Designing a minibinder against a hemin ABC transporter ATP-binding protein

The target is the ATP-binding protein of a hemin ABC transporter from the Bacteroidota/Chlorobiota group.

Target sequence: MFRRRCWWRRPPRCARGLFALTSGNGVALLSVDRLSVTLDGHTILRDVGFEVAAGQWVGILGPNGAGKTTLLRAIGGHIPFEGEVRLRGTPIEAMSAQEQARAQAFVRQARSLTFDFAVEEFVLLGRAPQRGWLQPYRESDRERVREALARVELEGFATRSVLSLSGGEMQRVFLAQALVQGADLLLLDEPTAHLDVHYQFSFMEQIRAQAEAGRTVLAVGHDLELAARYADRLLLIADGELRAQGPPASVLTPERIASVFGVRVALDQHPDGTLRIDYLGPVSSSDENRVPG

Starting binder sequence: MKSDFKPPPIAEIEGAAKEILKIIPDEVPEHLKKIKKNILSKIDEFLEKVENTDFAKGDADLEQDIYLIGMEAVLLYHRFKAEE

Here is the predicted structure of the unmutated complex.
């Protein structure tokens, strides 16, 4: 059985297949079943269910206020939820903090720091979730930091001040901190929203390199084309519900984009075969009353 | 509901601030005093934001804020211990 090219735009995808075969519990690394979240009496998410296979990059899209960040934080164990979230078959509520830290890591958005730390000192904190915040670092931890910095193209930055970094460099330092944790699943909440376009692409390429090396990625995106370019599958969330999931081309249709995001589009392909979205304008009042289809 | 649904991000967030305060030394050398003062000021500003936020439990910016404050406090702790 042969495909002419990988429909996910980047052949080959060998590392993903290898991780799926070596997981030992089938193909799903993350399983979310009937997940619901209520905050301050308001239901934010209702009956959300999906799976993420080892080595996959899954993107989460939806309008602001749809529940995307809440979904990611529930999966990350940061907020209470109803239903089940399992990592490699184990409910996250049954996992110790050290077990969760080995299974999943947040890539945090870069923020300004207030005083002069070396990059190495900051990246070493990525070991804290597994070892404790106040434990002395081992030489093996420092070696992991050097390896992580090399992976994000910051080799030689270990002694640099965090205050001297550009925004793009600082975001790569946060990625290195998450990589030092060593978790199989990376969770990202709009990691490029505040970056210039060049840095958005360069950061997404670094995340793709991690996915091609076998890491699993679950990322909330802000840009439809960017998400379609990098993700293997998309989840479309609206009004707290999962409305569609699958390959980007099956999820992002003109009708669904109009109904969920309120914008008319035409779909095409860039020369490299990735999805192109031509934004035509907002849905008018008369268009809103039209039956799709 | 099948489990005890334990609230609230406000209580957990304030608990994190209390844990962070515990690791900040009562007395620090002169060269660390400005750093300590800045961290304490950020904790005060954070707690004020929590009081003024209806959905602090679900607020990603507040969670990110306390995480970064915690990281700076841990870095202060390590520098203080290295000089002990």
């Amino acid at each position: 059985m042969f495909r002419r090219r990988c429909w996910w735009r980047r052949p080959p995808r060998c590392a993903r297949g290898l991780f799926a075969l070596t997981s030992g519990n089938g193909v799903a690394l993350l399983s979310v079943d009937r997940l619901s979240v209520t905050l301050d009496g308001h239901t934010i998410l209702r009956d959300v269910g999906f799976e993420v296979a080892a080595g996959q990059w899954v993107g989460i899209l939806g309008p602001n206020g749809a529940g995307k960040t809440t979904l990611l934080r529930a999966i990350g164990g940061h907020i209470p939820f109803e239903g089940e979230v399992r990592l490699r078959g184990t409910p996250i509520e049954a996992m110790s903090a050290q077990e969760q830290a080995r299974a999943q890591a947040f890539v945090r958005q870069a923020r300004s720091l207030t005083f002069d730390f070396a990059v190495e000192e900051f990246v070493l904190l990525g070991r804290a979730p597994q070892r404790g915040w106040l434990q002395p670092y081992r030489e093996s931890d420092r070696e992991r930091v050097r390896e992580a910095l090399a992976r994000v193209e910051l080799e030689g930055f270990a002694t640099r001040s965090v205050l001297s970094l550009s925004g793009g460099e600082m975001q790569r330092v946060f990625l290195a901190q998450a990589l030092v944790q060593g978790a199989d699943l990376l969770l990202l909440d709009e990691p490029t929203a505040h970056l210039d376009v060049h840095y958005q692409f360069s950061f997404m390429e670094q995340i793709r390199a991690q996915a091609e090396a076998g890491r699993t990625v679950l990322a909330v995106g802000h840009d439809l084309e960017l998400a379609a370019r990098y993700a293997d599958r998309l989840l479309l969330i609206a009004d707290g519900e999962l409305r569609a999931q699958g390959p980007p081309a099956s999820v992002l249709t003109p009708e669904r984009i109009a109904s969920v995001f309120g914008v008319r589009v035409a779909l095409d392909q860039h020369p490299d075969g990735t999805l192109r979205i031509d934004y035509l304008g907002p849905v008018s009042s008369s268009d809103e009353n039209r039956v799709p289809g | 509901m099948k489990s005890d649904f334990k609230p609230p991000p406000i209580a957990e967030i304030e608990g994190a601030a209390k844990e962070i305060l515990k690791i900040i030394p009562d007395e620090v050398p002169e060269h660390l005093k400005k750093i300590k003062k800045n961290i304490l000021s950020k904790i005060d500003e954070f707690l004020e934001k929590v009081e003024n936020t209806d959905f602090a439990k679900g607020d990603a910016d507040l969670e990110q804020d306390i995480y970064l404050i915690g990281m700076e406090a841990v870095l202060l702790y390590h520098r203080f211990k290295a000089e002990e």

All structures and binding outcomes here are predictions from modeled interfaces, not measurements.

The first candidate substitutes Q64E and E72R in the binder's third helix, and predicted binding is weaker. E64 forms a salt bridge with target R108 but gives up a hydrogen bond to the backbone of target Q109. R72 loses the glutamate's hydrogen bonds to target T114, plausibly because arginine's tip donates such bonds whereas glutamate's accepts them. The starting binder remains the best design so far.

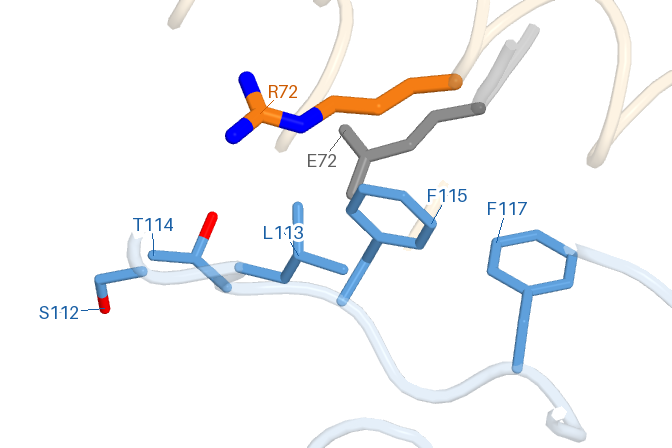
E72R near target L113, T114, F115 and F117, with the old side chain gray, the new one orange and target residues blue. Only one of the repeated predictions is pictured each time, with dashes for its possible hydrogen bonds; the description keeps to bonds found in a majority of the models.

With K34E and M71Q, predicted affinity rises, and both substitutions are carried forward. Binder position 34, in the second helix, has no lasting target contact either way. In the third helix, Q71 keeps methionine's contacts with target F122 and L125 and adds a hydrogen bond to target Q177. An amide may suit this meeting of nonpolar and polar surfaces, though neither substitution is tested alone.

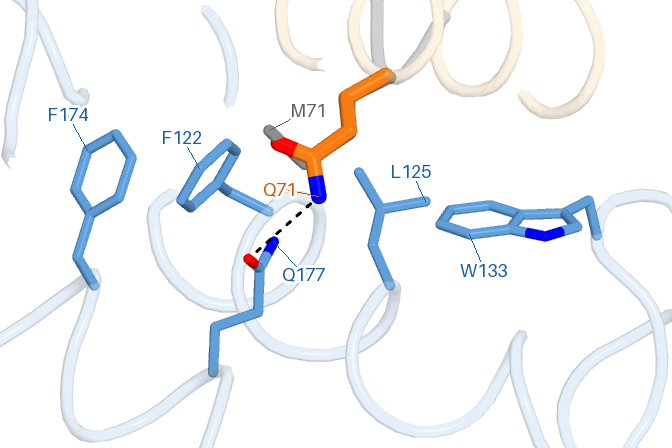
M71Q among target F122, L125, W133 and Q177.

Pairing I35V with E63K is predicted to be harmful, and the pair is dropped. Binder V35 still rests against target F115. In the third helix, K63 trades salt bridges with target R73 and R108 for a hydrogen bond to the backbone of target H78. A positive charge beside these arginines is the likelier problem.

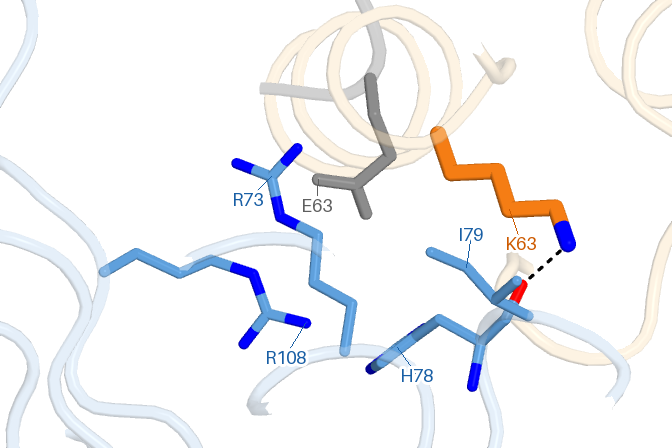
E63K beside target R73, H78 and R108.

Q64N and L68I leave predicted binding about the same and are not kept. The shorter N64 no longer reaches target R108 but still bonds to the backbone of target Q109. I68 touches target R111 and F174 just as leucine does, so these conservative substitutions preserve most local contacts.

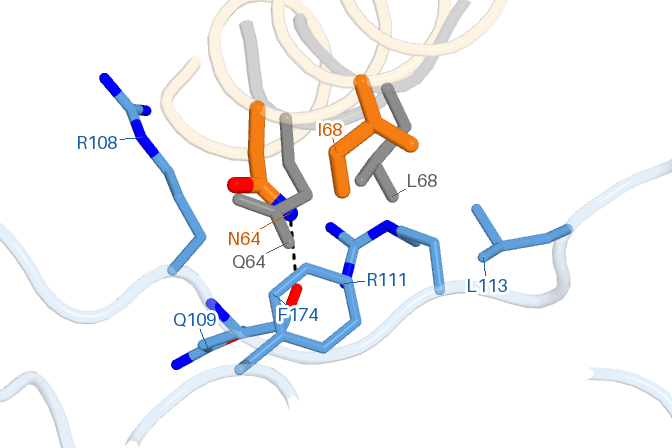
Q64N and L68I near target R108, Q109, R111 and F174.

Predicted affinity falls sharply with F55M and E72P, which are discarded. Binder loop residue F55 only grazes target D40, and methionine loses that contact. P72 cannot make the hydrogen bonds to target T114, and proline tends to disrupt a helix. The binder also moves, losing the salt bridge from its D61 to target R111, so the damage extends beyond the substituted sites.

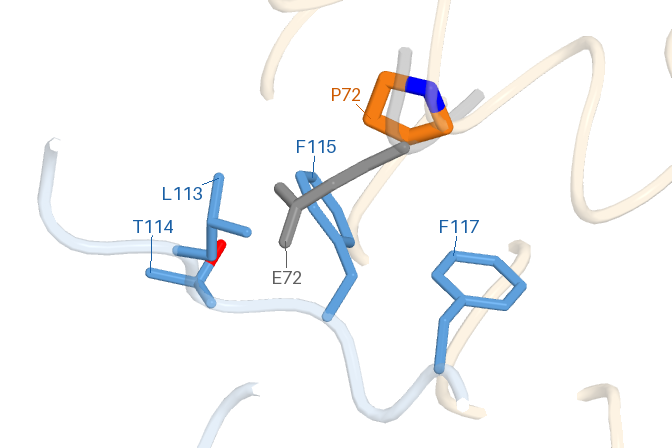
E72P facing target L113, T114, F115 and F117.

Next come Q64L and H78N, both in the third helix, and predicted binding is weaker. L64 stays against target R108, but its nonpolar side chain cannot bond to target Q109. Binder H78 hydrogen-bonds to the backbone of target W133 and lies against target L134 and Y137, whereas the smaller asparagine only brushes Y137. Either loss could matter, and neither substitution is kept.

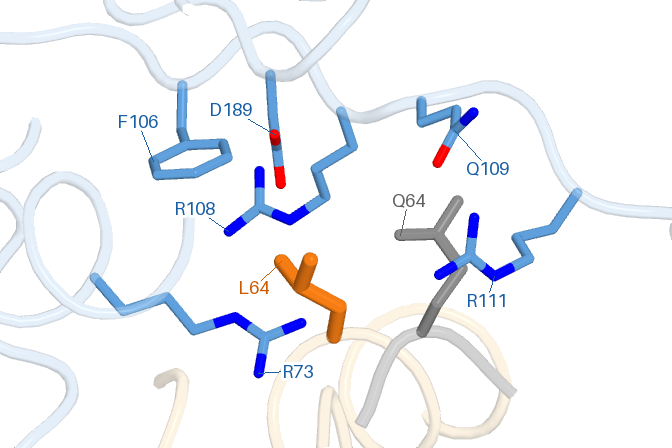
Q64L near target R108, Q109 and R111.

The combination of P7K and L75Y is predicted to be helpful and becomes the best design so far. K7, in the binder's N-terminal loop, gains contact with target H78. In the third helix, Y75 keeps leucine's contacts with target F117, E121 and L125, loses F122, and adds a hydrogen bond to E121. The binder also resettles, bringing its F5 against target H78, I79 and P80 while its I35 and I39 leave target F115. The gain may owe as much to this rearrangement as to either side chain.

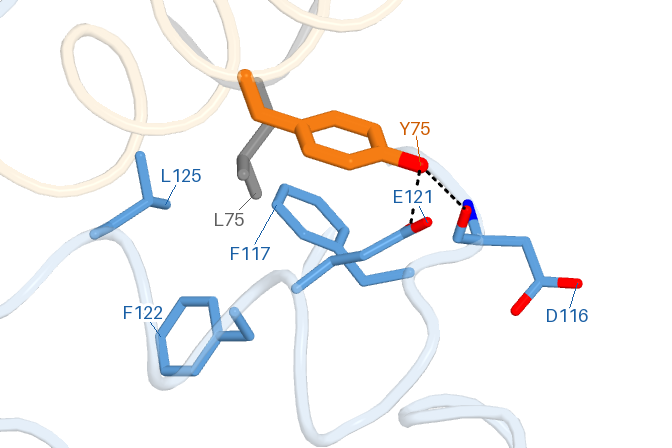
L75Y among target F117, E121, F122 and L125.

E12I with Q71K makes predicted binding much weaker, and both are dropped. Beforehand, binder E12 in the first helix touches target A97, while binder Q71 meets target L125 and W133 and bonds to Q177. Afterward, the complex cannot be modeled reliably enough to read new contacts. Burying lysine's charge against nonpolar residues could be costly, but that explanation is tentative.

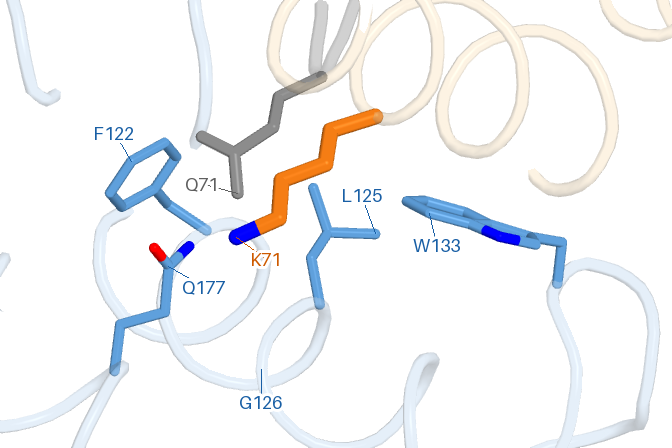
Q71K near target L125, W133 and Q177.

With K7P, K37E and N38Q, predicted binding is stronger, and all are carried forward. The restored binder P7 touches target H78 as lysine does, and binder P8 now meets target G77. In the second helix, position 37 stays off the target and Q38 loses asparagine's contact with target F115. Even the hydrogen bond from binder Q71 to target Q177 disappears, so the contacts do not readily explain the gain.

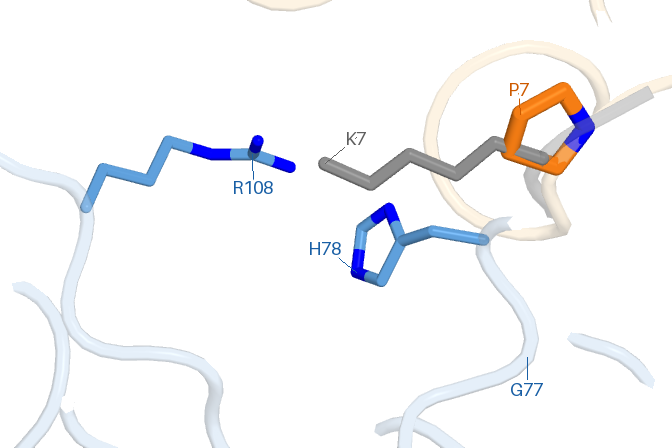
K7P beside target G77, H78 and R108.

D61N and Q64M are predicted to be harmless, but bring no gain and are left behind. Near the start of the third helix, N61 replaces a salt bridge to target R111 with a hydrogen bond from its own backbone. M64 touches target R108 and F174 and has no bond to Q109. Those original polar contacts therefore look dispensable here.

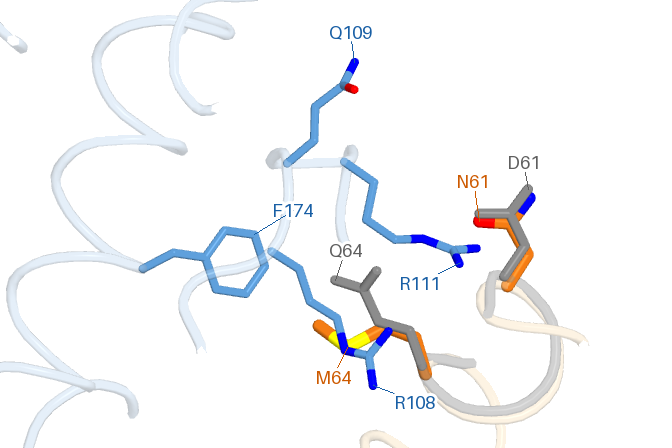
Q64M and D61N near target R108, Q109, R111 and F174.

Predicted affinity holds about steady with E19F and Q64E, so the best design so far stands. In the first helix, F19 touches target L134 as glutamate does. E64 gains salt bridges with target R73 and R108, but its bond to target Q109 goes, as does a backbone bond from binder G58 to R73. Gains and losses may cancel. This result also points toward E72R as the problem in the first candidate, although the surrounding sequence differs.

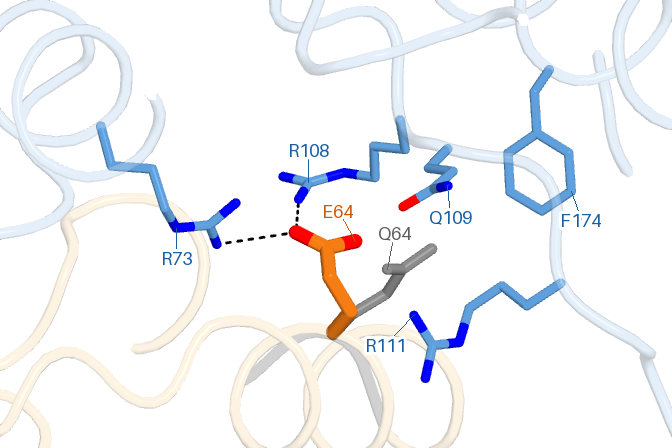
Q64E among target R73, R108, Q109 and R111.

I13V together with H78M is predicted to be very harmful, and neither is kept. The smaller V13, in the first helix, loses contact with target W133. Binder M78 still touches target L134 and Y137 but lacks histidine's bond to the W133 backbone. The binder shifts, and its F5 leaves target H78, I79 and P80. Both substitutions loosen the hold on target W133, which may explain the large drop.

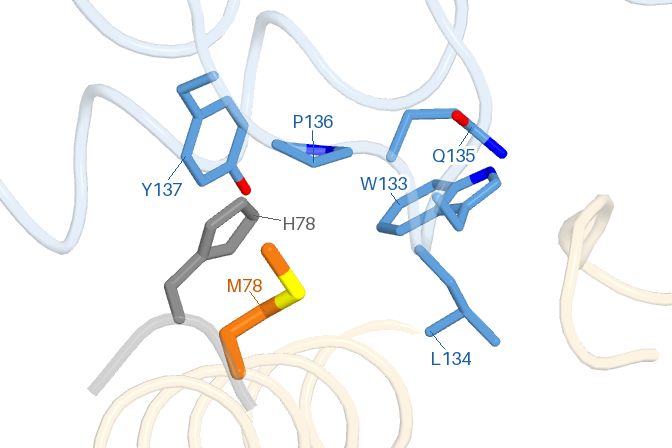
H78M beside target W133, L134 and Y137.

Predicted affinity rises with P9Y and Y75L, giving a new best design so far. At the start of the first helix, Y9 keeps proline's contact with target H78 and also reaches target R108, whose flat charged group can pair well with an aromatic ring. L75 gives up target F115 but regains F122 and L125, and binder Q71 again bonds to target Q177. Since tyrosine and leucine at position 75 each appear in an improved candidate, the preference may depend on the accompanying substitutions.

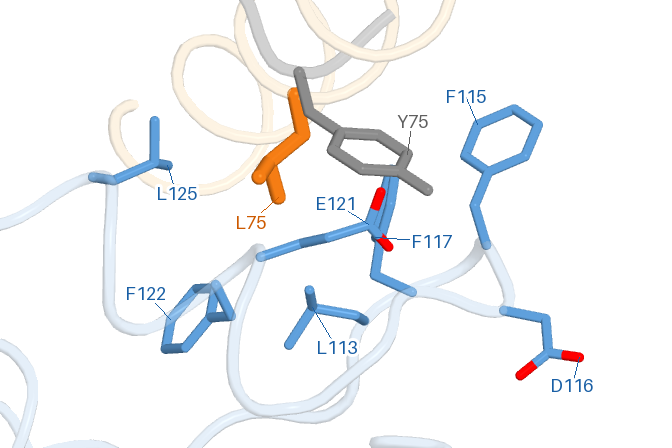
Y75L among target F115, F117, E121, F122 and L125.

F5Y, E63Q and R79K leave predicted binding essentially unchanged and are not adopted. Binder Y5 stays against target I79 and P80 and trades contact with target H78 for a bond to the G77 backbone. Q63 holds target R73 through a hydrogen bond instead of a salt bridge. K79, late in the third helix, keeps the salt bridge to target E121 but loses a bond to the D116 backbone. Each retains part of its predecessor's role, which may be enough.

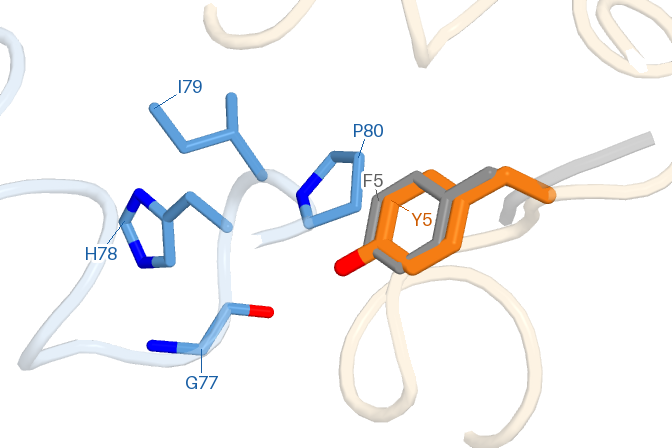
F5Y near target G77, H78, I79 and P80.

For Q38Y, E63N and L75W, predicted binding is weaker, and the set is dropped. Binder Y38 touches target F115 as glutamine does, while the short N63 loses its hold on target R73 and H78. W75 spreads toward target F115 and D116 and bonds to E121, but leaves F122. Its binder neighbors E72, L76 and R79 each lose a target contact, suggesting crowding, though the loss at position 63 could also be responsible.

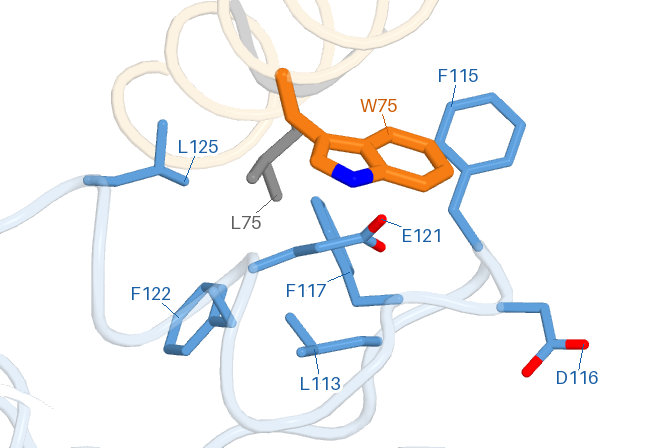
L75W among target F115, D116, F117, E121 and L125.

I13L and Y77I make little difference to predicted affinity and are not kept. Binder L13 preserves the contact with target W133 that valine loses, while I77 in the third helix only grazes target L134, which tyrosine rests against. Binder K81 gains a bond to the L134 backbone, perhaps offsetting hydrogen bonds lost by binder E63 and Q71.

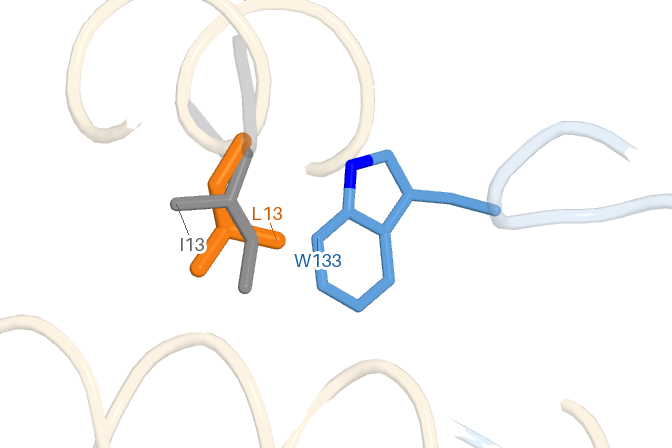
I13L beside target W133.

The best design overall is the candidate that introduces P9Y and Y75L. It differs from the start by P9Y, K34E, K37E, N38Q and M71Q, and its predicted binding is much stronger, with a confidently modeled interface.

Final binder sequence: MKSDFKPPYIAEIEGAAKEILKIIPDEVPEHLKEIKEQILSKIDEFLEKVENTDFAKGDADLEQDIYLIGQEAVLLYHRFKAEE

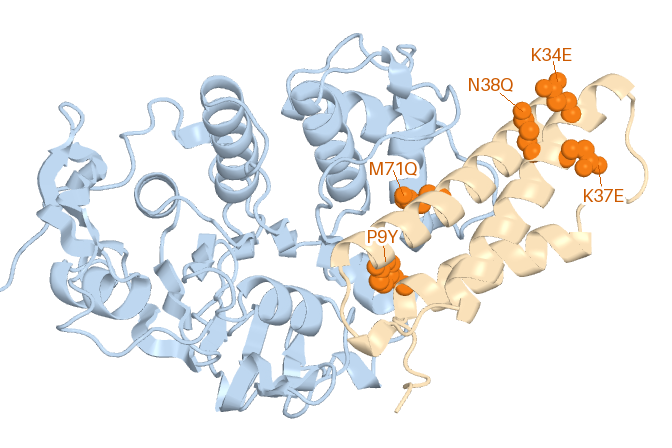
The whole final complex, with the target pale blue, the binder pale orange and side chains that differ from the start as orange spheres.

The predictions favor a binder whose third helix carries the interface, although substitutions tested together leave individual roles inferred. At binder position 72, they favor glutamate bonding to target T114, and at binder position 78, histidine bonding to the backbone of target W133. Position 63 appears to need glutamate or glutamine to engage target R73. Glutamine suits position 71, between target L125 and Q177. Position 75 takes leucine, or in some settings tyrosine, against target F117 and its neighbors, and position 79 accepts arginine or lysine opposite target E121. Position 64 tolerates varied side chains.

Outside that helix, the predictions favor aromatic residues at binder positions 5 and 9, around target H78 to P80 and R108, and isoleucine or leucine at position 13 against target W133. They argue for avoiding lysine at binder positions 63 and 71, arginine or proline at 72, and replacements at 78 that lose the backbone bond. More tentatively, they disfavor side chains too short to reach the target at 13 and 63, and one as bulky as tryptophan at 75.